A nanobody against the protein component of ribonuclease P

The binder covered a surface of helices and loops on the protein component of ribonuclease P from Chloroflexota, including a nonpolar patch and the C-terminal tail. No experiment stands behind the structures or outcomes described here; all are predictions.

Target: MQKRFRLTRTDDFKRVRQTGKSFAHPLVVLVIQAHDSKEHLKIGITAGKTVGIAVHRNRAKRLLREAMRMLIPNIASGYDLILVARQKLVTASLTDTRSALINLFQRANLLTKLDD

Starting nanobody: QVQLVESGGGLVQAGGSLRLSCAASRRISELSLVAWFRQAPGKEREFVAKIFIRLDFPTYGDSVKGRFTISRDNAEYLVYLQMDSLKPEDTAVYYCAAARRRRRAGDPDSDRYWGQGTQVTVSS

The two are predicted to dock like this:
């Protein structure tokens, strides 16, 4: 995932997690918050202790970064996003991870549409 | 600007197959999303299938799932709709549509393009 799309500041993670809208999937949770700039798109990725040991947390984060790399061109701008890994993501394939993210972004109304 | 031209429509008996083509004036890789819609006389336009180009990920309407397949050409100018097990209820004008750019928050639809359509008629 390109560096320019990364949400990196601790205060931004706290704000989005506290005030954003959440969408759950068995593999991952998506939290979204609108940003004032329509061109803004920043994505944070986190894996907490419930995911497991550091090796498992790092695998989950790597899997999400790889899945997001190809998905970003289809995601609406104007948002801060956080992806929260869940335990089952550690053993998921890239294909399953991509499908989970597509499901979440569709439910959040953030994917490109033709018939809105 | 993107121009879309559908082809491959026609008359077919129930249970038959057709393959529709959508020719784009730009490489498919420049597009975000390509979709097929259909409209029967007196009915609202219905979603048939879409493919997110960079993801190579197809999605289908419930009424066509398992019977229709959307795909794209390796030469990067064509999107196909393979229609199998056709029913009289599939009779409609079929439209190809594309979005070139991702959506921005709060904006109306932009960079969206439609073909003129191709008639598919399924006789019983």
């Amino acid at each position: 995932m390109q560096k320019r799309f990364r949400l990196t500041r601790t205060d931004d993670f706290k704000r989005v997690r506290q005030t954003g809208k959440s969408f759950a999937h068995p593999l991952v949770v998506l939290v979204i918050q609108a940003h004032d700039s329509k061109e803004h798109l920043k994505i944070g990725i986190t894996a907490g202790k419930t995911v497991g040991i550091a090796v498992h947390r790092n695998r989950a984060k790597r899997l999400l970064r790889e899945a997001m790399r190809m998905l970003i061109p289809n995601i609406a701008s104007g948002y801060d996003l956080i992806l929260v890994a869940r335990q089952k993501l550690v053993t998921a394939s890239l294909t399953d991870t991509r499908s989970a993210l597509i499901n979440l972004f569709q439910r959040a109304n953030l994917l490109t549409k033709l018939d809105d | 600007q993107v121009q879309l031209v559908e082809s491959g429509g026609g008359l077919v008996q129930a249970g038959g197959s057709l393959r529709l083509s959508c020719a784009a004036s730009r490489r498919i890789s420049e597009l975000s999303l390509v979709a097929w819609f259909r409209q029967a006389p007196g009915k609202e336009r219905e979603f048939v299938a879409k493919i997110f180009i960079r993801l190579d990920f197809p999605t289908y309407g419930d009424s066509v799932k398992g019977r229709f397949t959307i795909s794209r050409d390796n030469a990067e100018y064509l999107v196909y709709l393979q229609m199998d097990s056709l029913k009289p209820e599939d009779t409609a004008v079929y439209y190809c549509a594309a979005a070139r750019r991702r959506r921005r928050a709060g904006d109306p639809d932009s960079d969206r393009y439609w073909g003129q359509g191709t008639q598919v008629t399924v006789s019983s």

Residues are numbered sequentially along each chain, not by an antibody scheme. At the outset, CDR2 lay against target Met70, Leu71 and Ile102, while CDR3 ran past target Pro73 and Ser77 to Lys38 and Glu39. Each trial changed the incumbent, the best design up to that point.

1. Binder Phe52, which packed against target Asn74 and Leu111, was changed to Tyr, and Arg101, which grazed target Thr112, to Lys. The variant was predicted to associate less readily than the incumbent. It had no reliable pose, so contacts could not explain why such conservative changes cost anything.

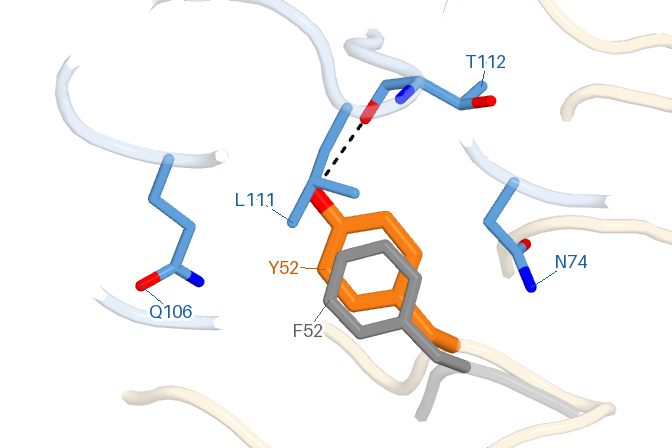
Phe52 to Tyr near target Asn74, Leu111 and Thr112, with the old side chain gray, the new one orange and target residues blue. The close-ups each come from a single predicted structure, whose polar contacts are dashed; some don't hold up in repeat predictions, and the text doesn't count them.

2. The changes were Arg102 to Phe, Arg104 to Tyr, Asp109 to Asn and Arg112 to Val. The arginines had engaged, respectively, target Pro73 to Ile75, Glu39, and Lys113 and Leu114; Asp109 had brushed target Asp116. In short, binding was likely worse. No dependable pose emerged, though losing the Arg104 salt bridge may have contributed.

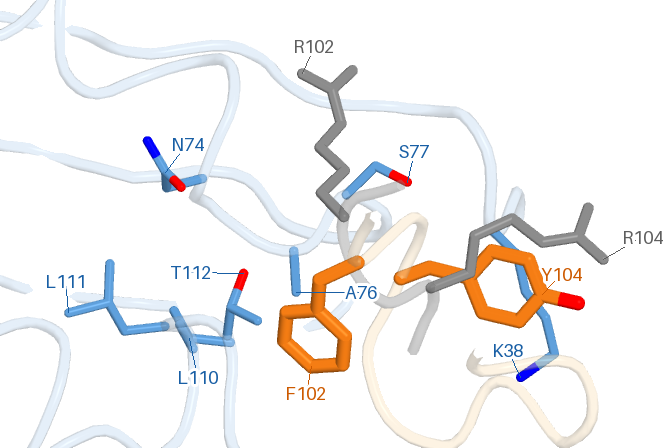
Arg102 to Phe and Arg104 to Tyr, with target Lys38, Asn74 and Ser77.

3. Phe52 to Tyr and Arg102 to Phe were combined with Leu55 to Phe, whose leucine had packed against target Met70, Leu71 and Ile102. With these built in, the target was expected to find the binder a looser partner. The complex could not be modelled with confidence, and the starting design remained the incumbent.

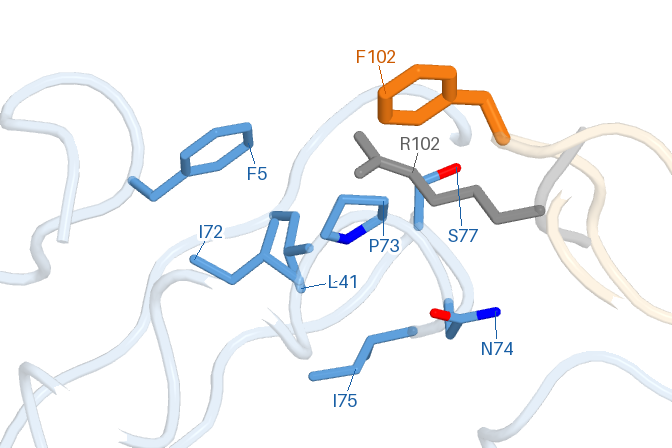
Arg102 to Phe near target Ile72, Pro73 and Ile75, with the variant laid onto the earlier design's pose.

4. Arg54 to Ser accompanied Arg102 to Phe. Both arginines had rested on target Pro73, and Arg102 had also hydrogen-bonded to the Ile75 backbone. The computed verdict was improved binding, and both changes were carried forward. Ser54 hydrogen-bonded to target Asn74 and the Met70 backbone. Phe102 packed on target Ile72 and Pro73, making a main-chain hydrogen bond with the proline. A small hydroxyl and a nonpolar ring probably suited this uncharged stretch better than two long cations.

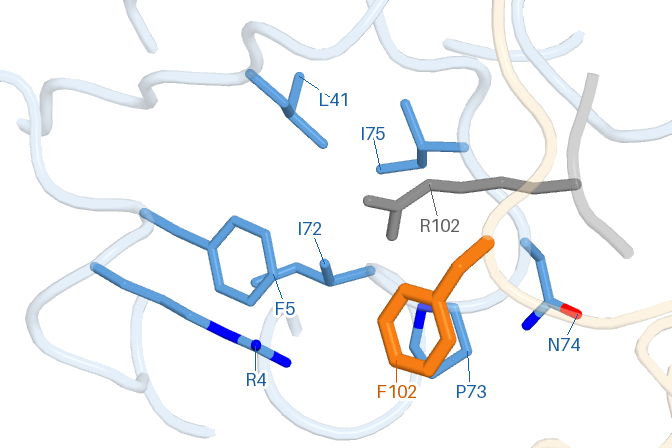
Arg102 to Phe beside target Phe5, Ile72 and Pro73.

5. Phe52 to Tyr and Leu55 to Phe were tried on the new incumbent, where Phe52 touched target Asn74, Leu111 and Thr112, and Leu55 touched Met70, Leu71, Arg98 and Ile102. Predicted affinity came out about even, and neither was kept. Tyr52 gained a hydrogen bond to the target Thr112 backbone, while Phe55 held only Leu71 and Ile102, perhaps offsetting it. This variant differed from that of trial 3 only by Ser54, so serine there was favored over arginine in this background.

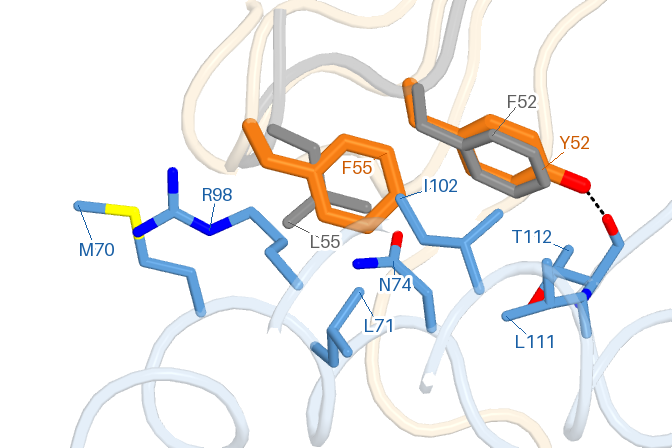
Leu55 to Phe and Phe52 to Tyr, with target Leu71, Ile102, Leu111 and Thr112.

6. Leu55, on the nonpolar patch, was changed to Tyr, and Ala105, whose backbone bonded to that of target Ser77, to Trp. When evaluated, the pair hurt predicted binding severely. No trustworthy pose was found; a buried hydroxyl at 55 or a bulky indole at 105 might have been responsible.

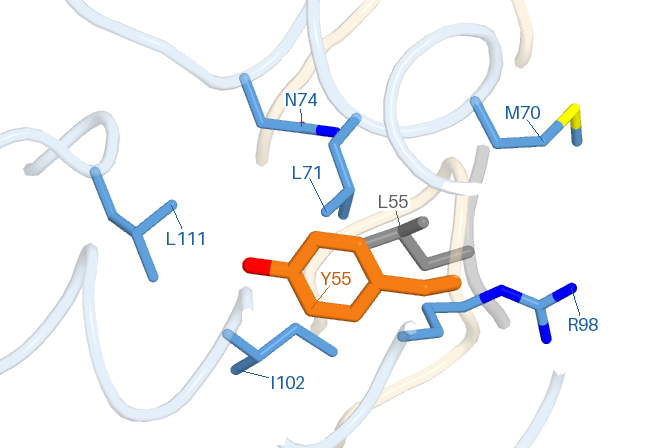
Leu55 to Tyr among target Met70, Leu71 and Ile102.

7. Phe52 to Tyr and Arg101 to Lys were joined by Arg112 to Gly. The old residues had packed, respectively, on target Asn74, Leu111 and Thr112, on Pro73, and on Leu114. The variant was modelled to associate more readily and became the incumbent. Tyr52 again bonded to the target Thr112 backbone, Lys101 stayed on Pro73, and Gly112 hardly reached Leu114. Binder Arg103 also settled against target Thr112. The first two changes had fared poorly in trial 1, so their effect apparently depended on the surrounding sequence.

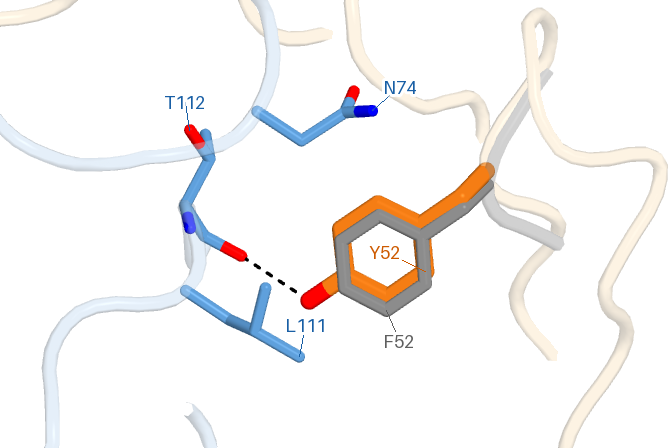
Phe52 to Tyr beside target Asn74, Leu111 and Thr112.

8. The changes were Ser32 to Gly, Leu55 to Phe, Arg100 to Glu and Gly106 to Arg. Ser32 had bonded to target Asn74, Leu55 had covered the nonpolar patch, Arg100 had grazed target Thr112, and Gly106 had no lasting contact. In brief, binding was likely better, and all were retained. Phe55 extended its packing to target Asn74 and Leu111, and Arg106 bonded to the backbones of target His35 and Gly78. Gly32 held Asn74 through its own backbone, while Glu100 made no stable contact. The broader packing and new hydrogen bonds plausibly shared the credit.

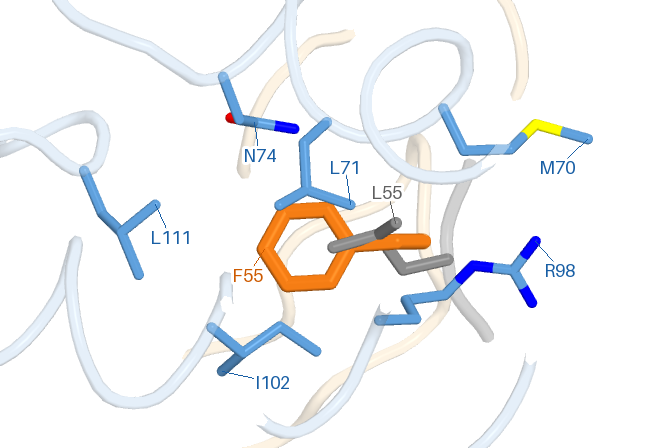
Leu55 to Phe among target Met70, Leu71, Ile102 and Leu111.

9. Lys101, resting on target Pro73, was changed to Gly, and Ala105, which packed on target Ala76 and Tyr79 and bonded to Ser77, to Arg. So altered, the binder was expected to be a much looser partner. The pose shifted, both new residues made only glancing contacts, and Phe55 lost target Leu111. As with tryptophan earlier, a large residue at 105 may not have fitted, although glycine could also have slackened the loop.

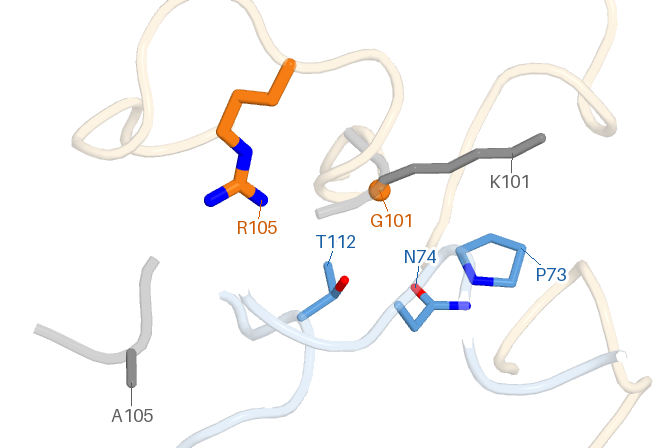
Ala105 to Arg and Lys101 to Gly near target Pro73, Asn74 and Thr112, with the old binder laid onto the new pose.

10. Phe57 to Gln replaced a ring lying on target Ile102, and Arg103 to Glu replaced a residue touching target Ser77, Thr112 and Lys113. The prediction was greatly weakened binding. There was no credible pose, but glutamine offers less nonpolar surface, and glutamate cannot donate a side-chain hydrogen bond to the target's backbone.

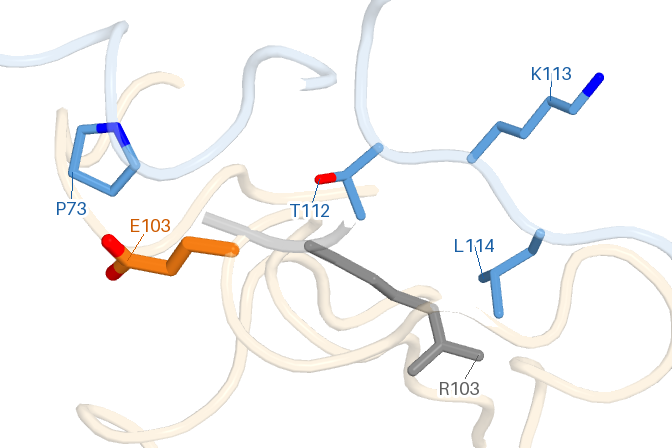
Arg103 to Glu near target Thr112, Lys113 and Leu114.

11. The changes were Tyr52 to His, Ser54 to Gln, Phe55 to Gly and Asp107 to Leu. The first three positions had covered the target around Met70, Asn74 and Leu111, and Asp107 had formed a salt bridge with target Lys38. Computed affinity fell far behind the incumbent's. The pose was uncertain; removing both the ring at 55 and a charge pair was a plausible cause.

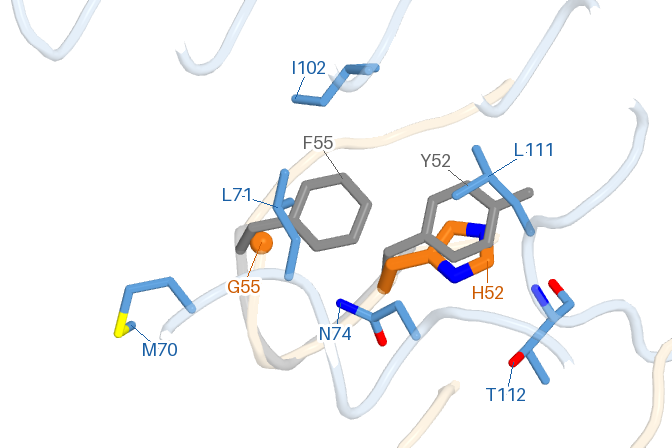
Tyr52 to His and Phe55 to Gly, with target Met70, Leu71, Asn74 and Leu111.

12. Ser54 to Tyr came with Ala98 to Leu, Asp109 to Lys and Gly112 to Asp. Ser54 had bonded to target Met70 and Asn74; the others had at most brushed target Leu114. On evaluation, the set badly hurt modelled binding. No firm pose resulted, though tyrosine may have been too large for the serine's place.

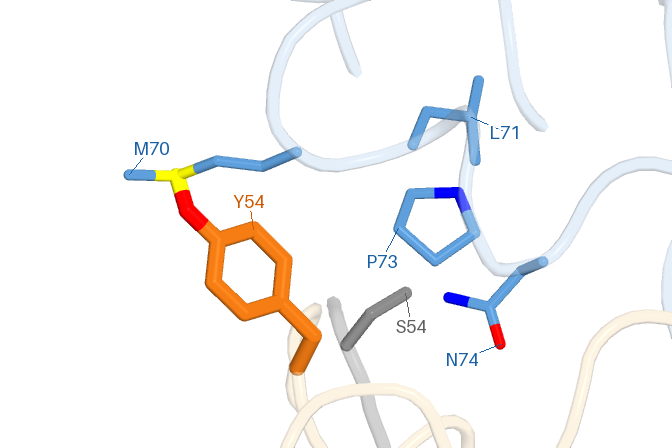
Ser54 to Tyr beside target Met70, Pro73 and Asn74.

13. The changes were Tyr52 to Leu, Phe55 to Met, Phe102 to Tyr and Asp109 to Asn. The rings had packed around target Leu111, Leu71 and Pro73, respectively, while Asp109 had no persistent contact. The variant was predicted to associate about as readily as the incumbent, which stayed. Leu52 moved onto target Ile102, Met55 remained on the nonpolar patch, and Tyr102 kept the contacts of Phe102. Ser54 lost its hydrogen bonds, but new contacts, including Asn109 with target Lys113 and Asp115, may have compensated.

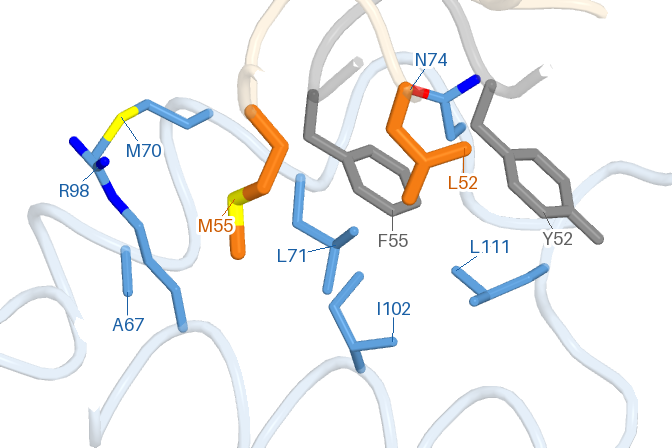
Phe55 to Met and Tyr52 to Leu, with target Met70, Leu71 and Ile102.

14. Ser54 to Asp was combined with Ala97 to Val and Arg106 to Gly. Ser54 had bonded to target Met70 and Asn74, Ala97 had skimmed Leu114, and Arg106 had bonded to His35 and Gly78. The upshot was likely much worse binding. Val97 packed on target Leu114, but Asp54 scarcely touched the target and Gly106 lost its hold. A carboxylate cannot donate to a backbone carbonyl, which may explain part of the loss.

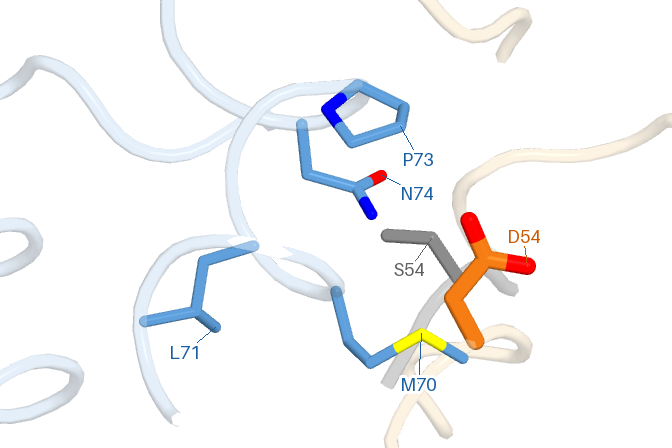
Ser54 to Asp beside target Met70, Pro73 and Asn74.

15. Tyr52, packed against target Asn74, Leu111 and Thr112, was changed to Arg, and Asp109, without a regular partner, to Ile. With both installed, the target was expected to find a far looser partner. No convincing pose was obtained; a charge may have been unwelcome where uncharged side chains had been accepted.

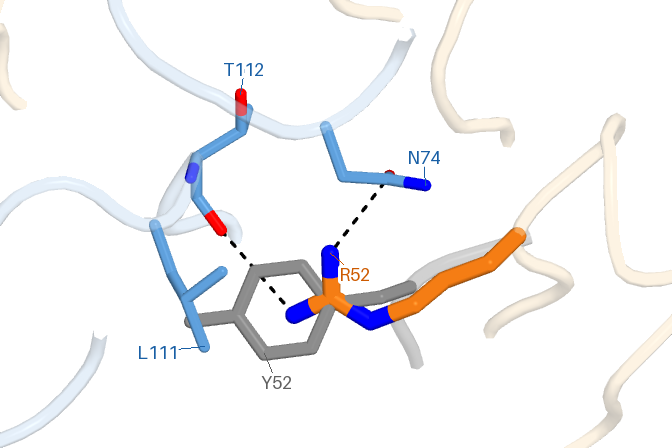
Tyr52 to Arg near target Asn74, Leu111 and Thr112.

16. Ala98, just touching target Leu114, was changed to Val, and Phe102, packed on target Phe5, Ile72 and Pro73, to Met. The computed call was sharply weakened binding. Val98 gained nothing, and Met102 left that site for target Ala76, Asn109 and Leu110. A flexible chain probably anchored the loop less well than a ring.

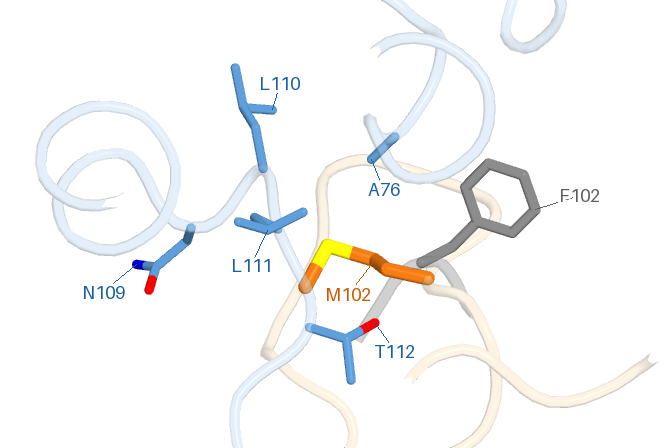
Phe102 to Met near target Ala76, Asn109 and Leu110, with the old binder laid onto the new pose.

The best design was that of trial 8, which combined the changes of trials 4, 7 and 8. It was predicted to bind far better than the start, with a confidently modelled interface.

Final nanobody: QVQLVESGGGLVQAGGSLRLSCAASRRISELGLVAWFRQAPGKEREFVAKIYISFDFPTYGDSVKGRFTISRDNAEYLVYLQMDSLKPEDTAVYYCAAAEKFRRARDPDSDGYWGQGTQVTVSS

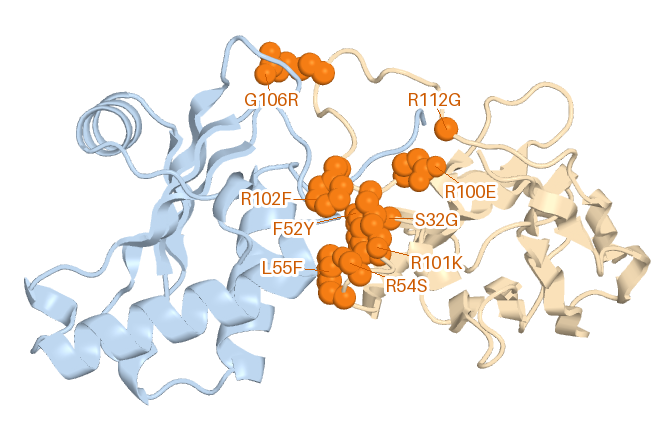
The whole final complex, with the target pale blue, the binder pale orange and side chains that differ from the start as orange spheres.

The predictions favored uncharged, largely nonpolar side chains at binder positions 52, 55 and 57, covering target Met70, Leu71, Ile102 and Leu111. Tyr52, Phe55 and Phe57 served, and Leu52 with Met55 was tolerated. They favored a small hydroxyl at 54, beside target Met70 and Asn74, and an aromatic ring at 102, against target Phe5, Ile72 and Pro73. Further along CDR3, the preferred design used Arg103 and Arg106 to bond to the target's backbone, a small Ala105 beside target Ser77, and Arg104 and Asp107 to pair with target Glu39 and Lys38.

They disfavored variants with bulk or charge at 54, large residues at 105, arginine at 52, methionine at 102, or reversed charge at 103. Because changes always came in groups, these cautions are inferences, and a change disfavored in one background could be accepted in another.